The nanobody in these trials covered a largely hydrophobic surface of an endo-1,4-beta-xylanase from Dikarya, made up of a short strand, parts of several helices and the loops between them. All structures and outcomes described here were computed, and none comes from an experiment.

Target sequence: MLNLVKQLQSEGVPIDGVGFQCHFIVGEIPGTFQQTLEQFTALGLEVAITELDIRMTLPATAASLAQQQKDYQTVVQACMNVKGCVGITLWDFTDKYSWVPSTFSGQGEACPWDQNLQKKPAYSGITTALA

Starting nanobody: QVQLQESGGGLVQAGGSLRLSCATSTHISDLIILAWFRQAPGKEREFVAVLDLRYDSTDYANSVKNRFTISRDNAKNTVYLQMNSLKPEDTAVYYCAAPESMFILRRKDFGFNWGQGTQVTVSS

Structure prediction before any mutation:
Amino acid sequence: MLNLVKQLQSEGVPIDGVGFQCHFIVGEIPGTFQQTLEQFTALGLEVAITELDIRMTLPATAASLAQQQKDYQTVVQACMNVKGCVGITLWDFTDKYSWVPSTFSGQGEACPWDQNLQKKPAYSGITTALA
Amino acid sequence: QVQLQESGGGLVQAGGSLRLSCATSTHISDLIILAWFRQAPGKEREFVAVLDLRYDSTDYANSVKNRFTISRDNAKNTVYLQMNSLKPEDTAVYYCAAPESMFILRRKDFGFNWGQGTQVTVSS
Repeated sequence: MLNLVKQLQSEGVPIDGVGFQCHFIVGEIPGTFQQTLEQFTALGLEVAITELDIRMTLPATAASLAQQQKDYQTVVQACMNVKGCVGITLWDFTDKYSWVPSTFSGQGEACPWDQNLQKKPAYSGITTALA
Repeated sequence: QVQLQESGGGLVQAGGSLRLSCATSTHISDLIILAWFRQAPGKEREFVAVLDLRYDSTDYANSVKNRFTISRDNAKNTVYLQMNSLKPEDTAVYYCAAPESMFILRRKDFGFNWGQGTQVTVSS
């Protein structure tokens, strides 16, 4: 994508931003995620996280929920650290309506609220990064 | 930012009915979901019912299933909770809540917007 954007700019095509879906897996946030955002903003673009969820193998455990909290914090903090990151949209906010269980057999619990609309540890990871 | 106001609470005998209202400051069609929660003294706030406004679908906590019905009136920007066959265990402050959007950056109030609550008391 980075080379495509550079090519479009060199051809005079107006491009103002890039969206990143960010369908992640618990424990598997790319260590270079913030730097990737910075590569695009260095080109004068805005970036946004457009479809954030962070899924886990079911059943959830205390450990996987704690790691999900850290992972949500990491992703949100990366956007907060990058001046040209202008938005974060959750793909859904509650496990009740998440696409994940029907799409990835044996996986789920991807959202910051559980199927009963109660806060999960991930919610605190997000609010910590936004502070 | 959506404002929510509950009404319709009160004192009712067991087996009776009440209808709660949640008036919204925006068109209901601009919301993603609207949910009812309740909180009894000394307990955590618990889920009661939800209306998914994208698909017009409903769901309920097991404790209220087949007794409570969530519905809406778009013209009045109001969501209702019809509560039938009330039990003393339903005594609580009832809240409506809605997220304004799933967009979270540049928001200081990430999460649900809550109403002030309306008291429901069910006597035996």

Residues are numbered sequentially along each chain, not by an antibody scheme. In the starting model, the binder's CDR3 ran along the target's Gly87 to Leu90 and reached Trp113, Tyr123 and Ile126. CDR1 met target Phe93, CDR2 faced Asp92, Lys96 and Tyr97, and the framework covered Asn116 and Leu117. Every replacement was made in the binder, and each variant was compared with the parent sequence, meaning the best design up to that point.

## Trial 1: Ile33, Met102 and Phe112

Ile33Val/Met102Phe/Phe112Ser changed residues that all touched the target's Phe93. Met102 also met target Asp92 and Leu90, sharing a backbone hydrogen bond with the latter, while Phe112 reached Trp113 and Leu117. The variant was a poorer predicted binder and could not be placed reliably. Losing the Phe112 ring may have hurt, but the replacements cannot be judged separately.

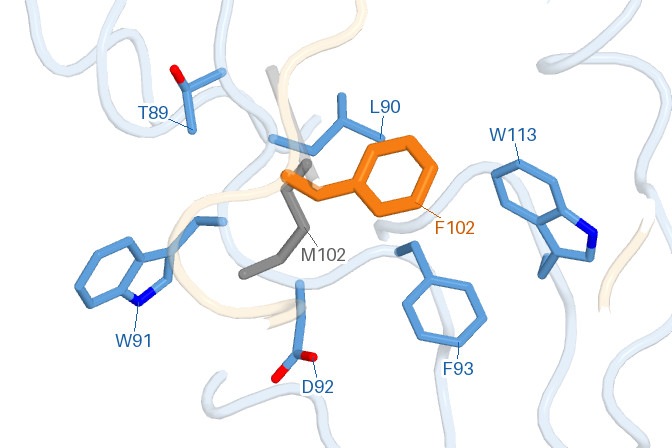
Met102Phe near target Leu90, Asp92 and Phe93, with the old side chain in gray, the new one in orange and the target's residues in blue. The close-ups each come from a single predicted structure, whose polar contacts are dashed; a bond that most other predictions lack is treated as absent in the text.

## Trial 2: Phe103

Phe103Glu put an acid in place of a CDR3 ring that rested on the target's Gly87. Predicted binding was about the same, and the parent sequence was kept. The glutamate only grazed target Ile88 and Thr89, which suggests that the ring had contributed little.

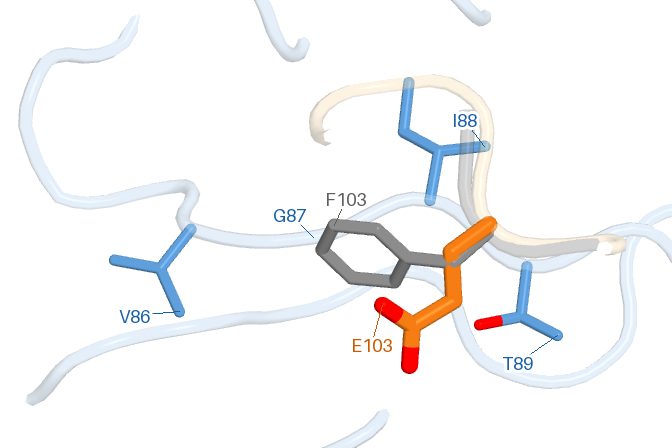
Phe103Glu beside target Gly87, Ile88 and Thr89.

## Trial 3: Ile32, Asp59 and Met102

Ile32Val/Asp59Asn/Met102Leu altered a faint contact with target Phe93, a salt bridge to target Lys96 and the residue lying against target Leu90, respectively. By the model, this variant was far less likely to bind. No dependable complex emerged. Removing the charge opposite Lys96 was a plausible cause, though it was not tested alone.

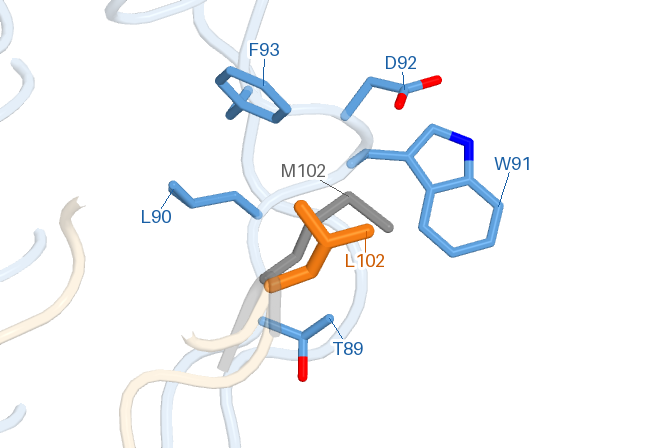
Met102Leu with target Leu90, Asp92 and Phe93.

## Trial 4: Arg106, Gly111 and Phe112

Arg106Gly/Gly111Leu/Phe112Leu fell entirely within CDR3. Arg106 had no consistent partner, Gly111 brushed the target's Trp113 and Tyr123, and Phe112 lay against its Phe93, Trp113 and Leu117. The result was a poorer predicted binder, with an uncertain position on the target. Moving a glycine and removing a ring could each have disturbed the loop.

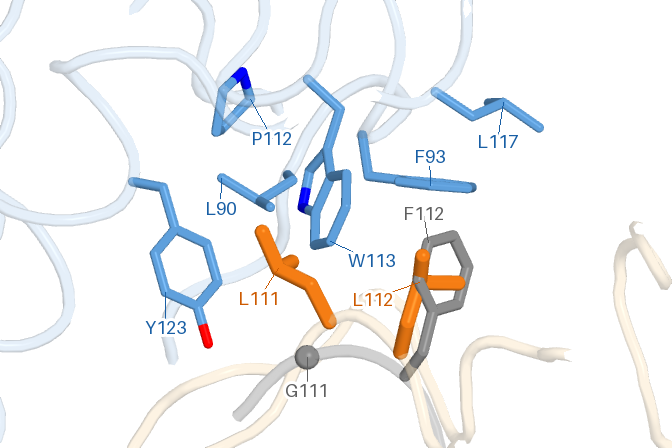
Gly111Leu and Phe112Leu among target Phe93, Trp113, Leu117 and Tyr123.

## Trial 5: Gly111

Gly111Tyr added a large ring where the binder had only skimmed target Trp113 and Tyr123. This made binding far less likely, by the model, and left no trustworthy pose. Glycine may have been needed for its small size or for the backbone angles it allows between the binder's Phe110 and Phe112.

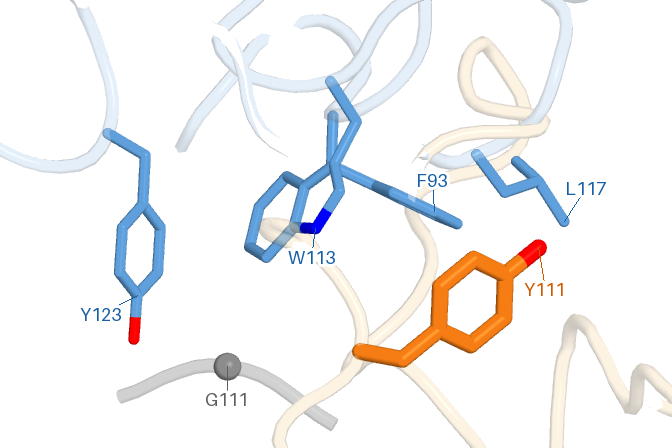
Gly111Tyr laid onto the parent sequence's pose, near target Trp113 and Tyr123.

## Trial 6: Pro99

Pro99Leu replaced a proline near the start of CDR3 that touched the target's Phe93. The variant was a far better predicted binder and became the parent sequence. Leucine kept the same partner, and binder Phe103 gained contact with target Ile88. Binder Val50 lost touch with target Lys96, and binder Phe110 lost its backbone hydrogen bond to target Tyr123. These shifts hardly explain so large a gain. Leucine may have covered the Phe93 ring better, or freed a backbone that proline had constrained.

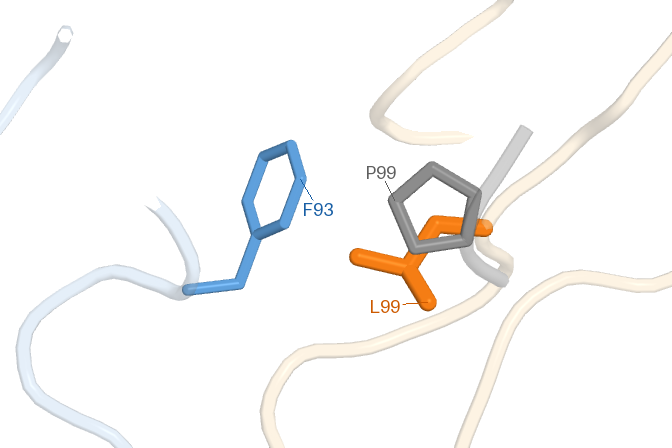
Pro99Leu against target Phe93.

## Trial 7: Gly111

Gly111Tyr was next made in the Leu99 background, where the glycine still lay at the edge of target Trp113 and Tyr123. It gave a far poorer predicted binder. The tyrosine made no more than glancing contact with either ring. Other contacts came and went, with binder Val50 leaving target Leu117 and binder Phe112 reaching it. As in trial 5, the added bulk probably distorted the loop.

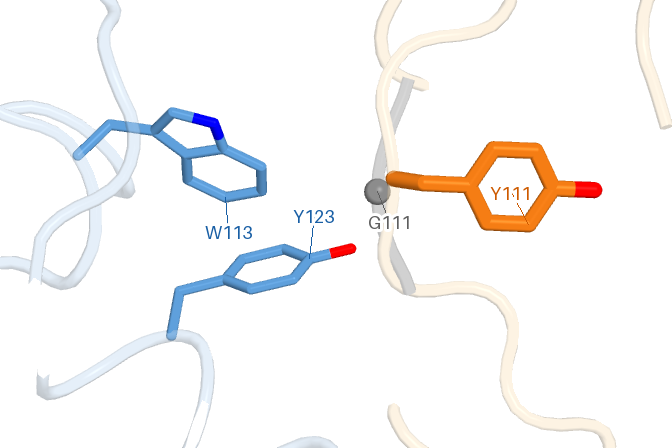
Gly111Tyr next to target Trp113 and Tyr123.

## Trial 8: Phe103

Phe103Tyr added a hydroxyl to the ring that now touched target Gly87 and Ile88. The model rated the variant less likely to bind. Tyrosine formed a hydrogen bond to the backbone of target Val86 but left Ile88, while binder Arg107 and Phe110 lost contact with target Thr127. The new bond may have shifted CDR3 away from that helix, costing more than it supplied.

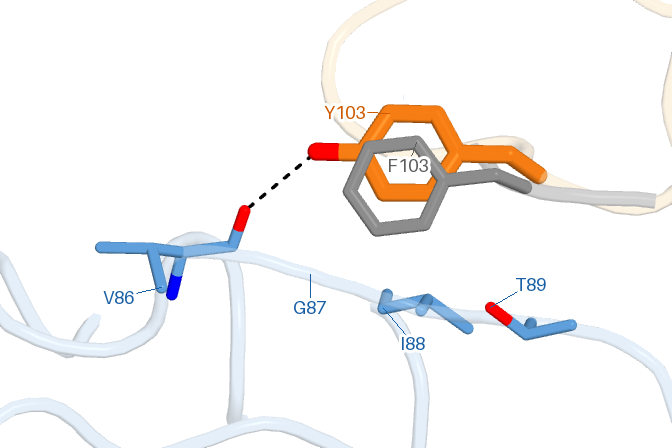
Phe103Tyr along target Val86, Gly87 and Ile88.

## Trial 9: Leu99, Phe103 and Ile104

Leu99Gln/Phe103Leu/Ile104Thr changed the binder's contacts with target Phe93 and the strand. Ile104 had shared a backbone hydrogen bond with target Ile88 and leaned on Leu90 and Leu130. This was a far poorer predicted binder, for which no reliable arrangement was found. Glutamine and threonine probably suited the oily surface badly, although neither was isolated.

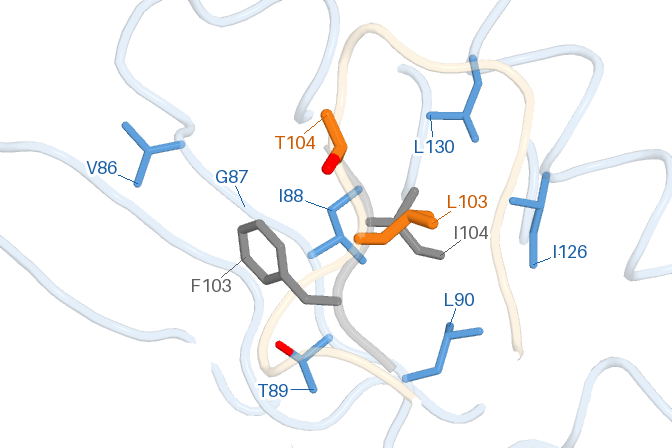
Phe103Leu and Ile104Thr near target Gly87, Ile88, Leu90 and Leu130.

## Trial 10: Arg54, Asp59 and Leu105

In Arg54Gln/Asp59Asn/Leu105Phe, the first two residues had formed salt bridges with target Asp92 and Lys96, respectively. Leu105 had been in loose contact with target Met80, Val86, Gly87 and Leu130. The variant was far less likely to bind, by the model. Gln54 had no steady partner, and Asn59 touched Lys96 without pairing charges. Phe105 spread across target Cys79, Met80 and Cys85 through Ile88. The lost salt bridges may have outweighed that broader contact, but the phenylalanine's own effect remained unknown.

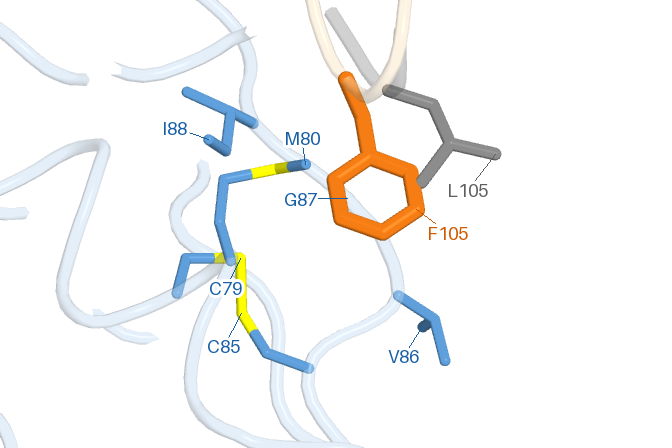
Leu105Phe with target Cys79, Met80 and Cys85 through Ile88.

## Trial 11: Asp59, Ile104 and Phe110

Asp59Pro/Ile104Val/Phe110Leu removed the acid facing target Lys96 and shortened the side chain against target Leu90 and Leu130. It also replaced a ring nestled among the target's Leu90, Trp113, Tyr123, Ile126, Thr127 and Leu130. A far poorer predicted binder resulted, and the model could not settle on a pose. Any of the replacements could have been responsible.

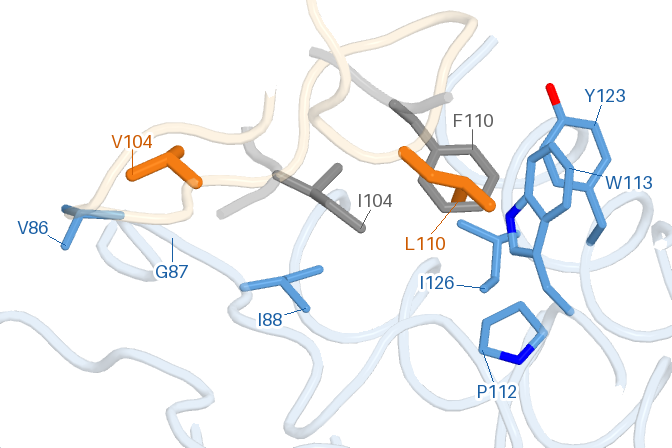
Ile104Val and Phe110Leu near target Ile88, Trp113, Tyr123 and Ile126.

## Trial 12: Phe110

Phe110Ile changed only the ring in that hydrophobic pocket of the target. By the model, binding became far less likely. Isoleucine still touched target Trp113, Tyr123 and Ile126 but no longer reached Leu90, Thr127 or Leu130, and binder Phe112 lost contact with Trp113. A shorter, branched side chain apparently could not fill the space as the ring had.

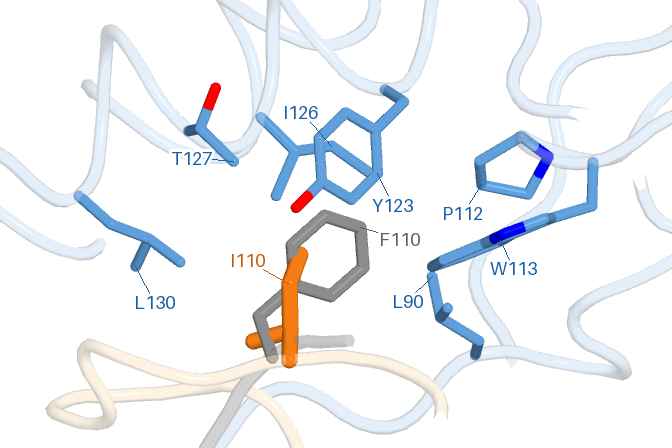
Phe110Ile among target Leu90, Trp113, Tyr123, Ile126 and Leu130.

## Trial 13: Asp59, Phe103 and Phe112

Asp59Glu/Phe103Trp/Phe112Ile lengthened the acid paired with target Lys96, enlarged the ring on target Gly87 and Ile88, and removed the ring against target Phe93 and Trp113. The combination was a far poorer predicted binder, with no credible pose. Keeping a negative charge at position 59 was not enough to preserve predicted binding alongside the other changes.

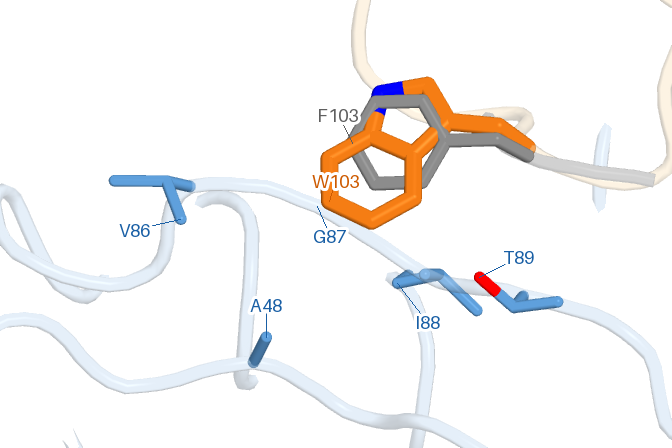
Phe103Trp beside target Val86 through Thr89.

## Trial 14: Ile33, Asp59 and Phe103

Ile33Leu/Asp59Asn/Phe103Trp involved the residues facing target Phe93, Lys96 and the Gly87–Ile88 stretch, respectively. The model found the variant far less likely to bind and gave it no dependable placement. Both the neutralized acid and the tryptophan had appeared in earlier unfavorable combinations, so the cause stayed unresolved.

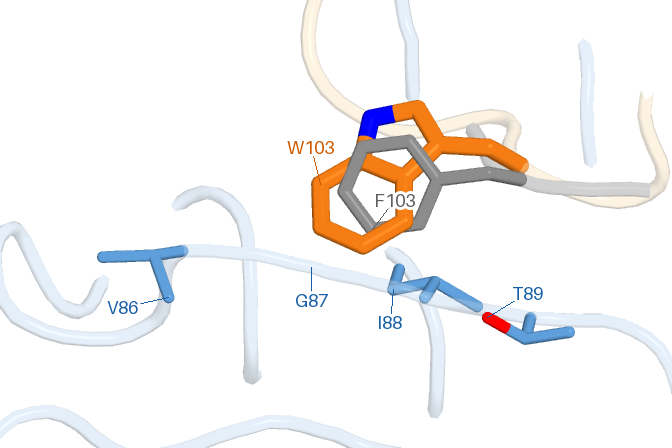
Phe103Trp with target Val86, Gly87, Ile88 and Thr89.

## Trial 15: Leu53, Met102 and Leu105

Leu53Phe/Met102Leu/Leu105His began with a CDR2 residue that had no regular target contact. Met102 had bonded to the backbone of target Leu90 and touched Asp92 and Phe93, while Leu105 sat loosely near target Met80, Val86, Gly87 and Leu130. This variant was a better predicted binder, and all three replacements entered the parent sequence.

Phe53 remained without a partner, and Leu102 kept the methionine's contacts. His105 formed a hydrogen bond to the backbone of target Cys85 and lay against Val86, Gly87 and Ile88. Binder Ile32, Val50 and Arg106 gained contact with target Phe93, Lys96 and Met80, respectively, while binder Arg107 left target Thr127 and Leu130. Histidine may have anchored the loop by combining a flat ring with a polar group, but no variant separated its contribution.

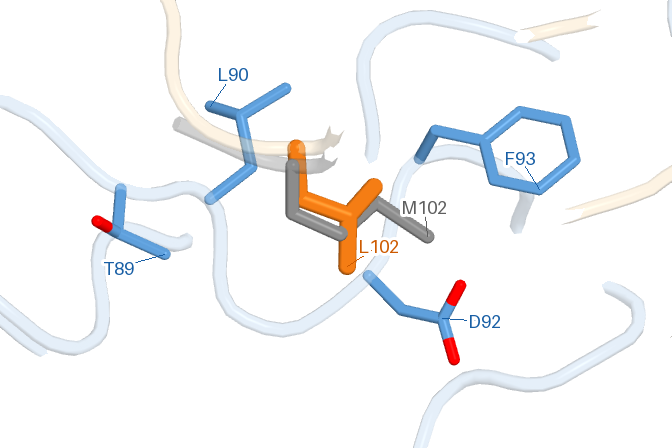
Met102Leu against target Leu90, Asp92 and Phe93.

## Trial 16: Tyr55

Tyr55Arg placed a positive charge at a CDR2 position with no lasting target contact. The variant was about as likely to bind as the parent sequence, by the model, and was not carried forward. Arginine formed a salt bridge with target Asp92 and touched Tyr97. Since binder Arg54 already paired with Asp92, another positive partner may have added little.

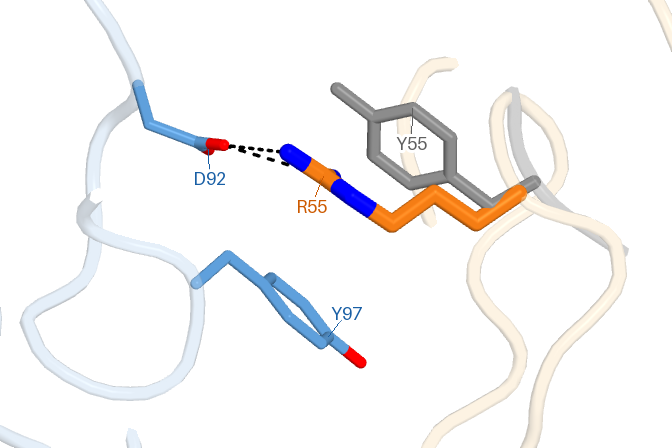
Tyr55Arg near target Asp92 and Tyr97.

## Trial 17: Asp59

Asp59Arg reversed the charge of the residue paired with target Lys96. It yielded a far poorer predicted binder. Arginine made hydrogen bonds to target Asn116 and the backbone of Gln115, but its positive charge sat close to Lys96, and binder Phe47 and Val50 both lost contact with that lysine. Exchanging attraction for repulsion was the likely cause, in keeping with the earlier losses whenever Asp59 was among the residues replaced.

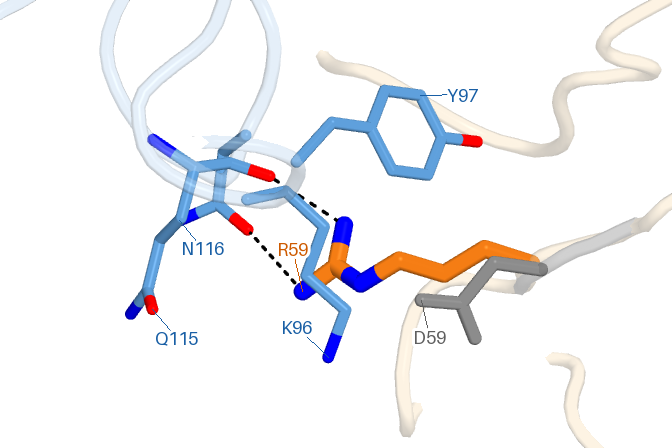
Asp59Arg beside target Lys96, Gln115 and Asn116.

## Trial 18: Leu99

Leu99Arg introduced a long, charged side chain where leucine had rested on target Phe93. This left the binder far less likely to bind, by the model. Arginine still touched the ring, but binder Ile32 no longer did, and binder Phe110 lost its backbone hydrogen bond to target Tyr123. A charge was probably costly in this hydrophobic cluster, consistent with the result for the Gln99 combination.

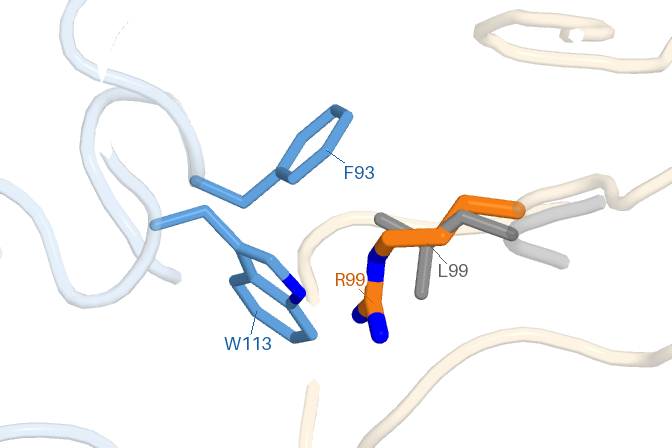
Leu99Arg near target Phe93 and Trp113.

## What the target wants from a binder

The best design came from trial 15 and carried Leu53Phe/Pro99Leu/Met102Leu/Leu105His. It was a far better predicted binder than the starting nanobody, and its interface was modelled with confidence.

Final nanobody: QVQLQESGGGLVQAGGSLRLSCATSTHISDLIILAWFRQAPGKEREFVAVLDFRYDSTDYANSVKNRFTISRDNAKNTVYLQMNSLKPEDTAVYYCAALESLFIHRRKDFGFNWGQGTQVTVSS

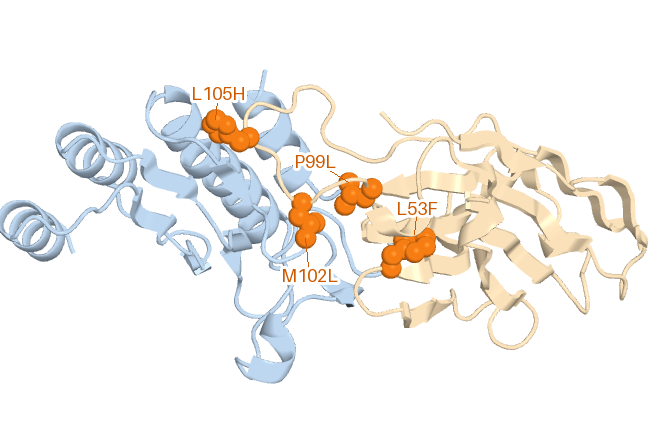
The whole final complex, with the target in pale blue, the binder in pale orange and the side chains that differ from the start as orange spheres.

The predictions favored hydrophobic cover for the target's Phe93, supplied by binder Ile32, Ile33, Leu99, Leu102 and Phe112. Leucine at position 99 had the clearest support, doing far better than proline or arginine. The target's pocket of Leu90, Trp113, Tyr123 and Ile126 preferred phenylalanine to isoleucine at binder position 110, with glycine next to it at 111.

Along the target's strand, the modelled CDR3 was held by backbone hydrogen bonds from Leu102 to target Leu90 and from Ile104 to target Ile88. His105 added a bond to target Cys85, though its benefit was seen only in combination. Position 103 tolerated glutamate but fared worse with tyrosine. Outside CDR3, the predictions favored keeping binder Asp59 opposite target Lys96. The salt bridge from binder Arg54 to target Asp92 and the framework's cover of target Leu117 also remained, but neither was tested alone.

The predictions argued against a positive charge at binder position 59 or 99, bulk at 111 and loss of the ring at 110. An extra hydrogen bond or salt bridge did not by itself improve predicted binding, least of all when existing contacts were displaced.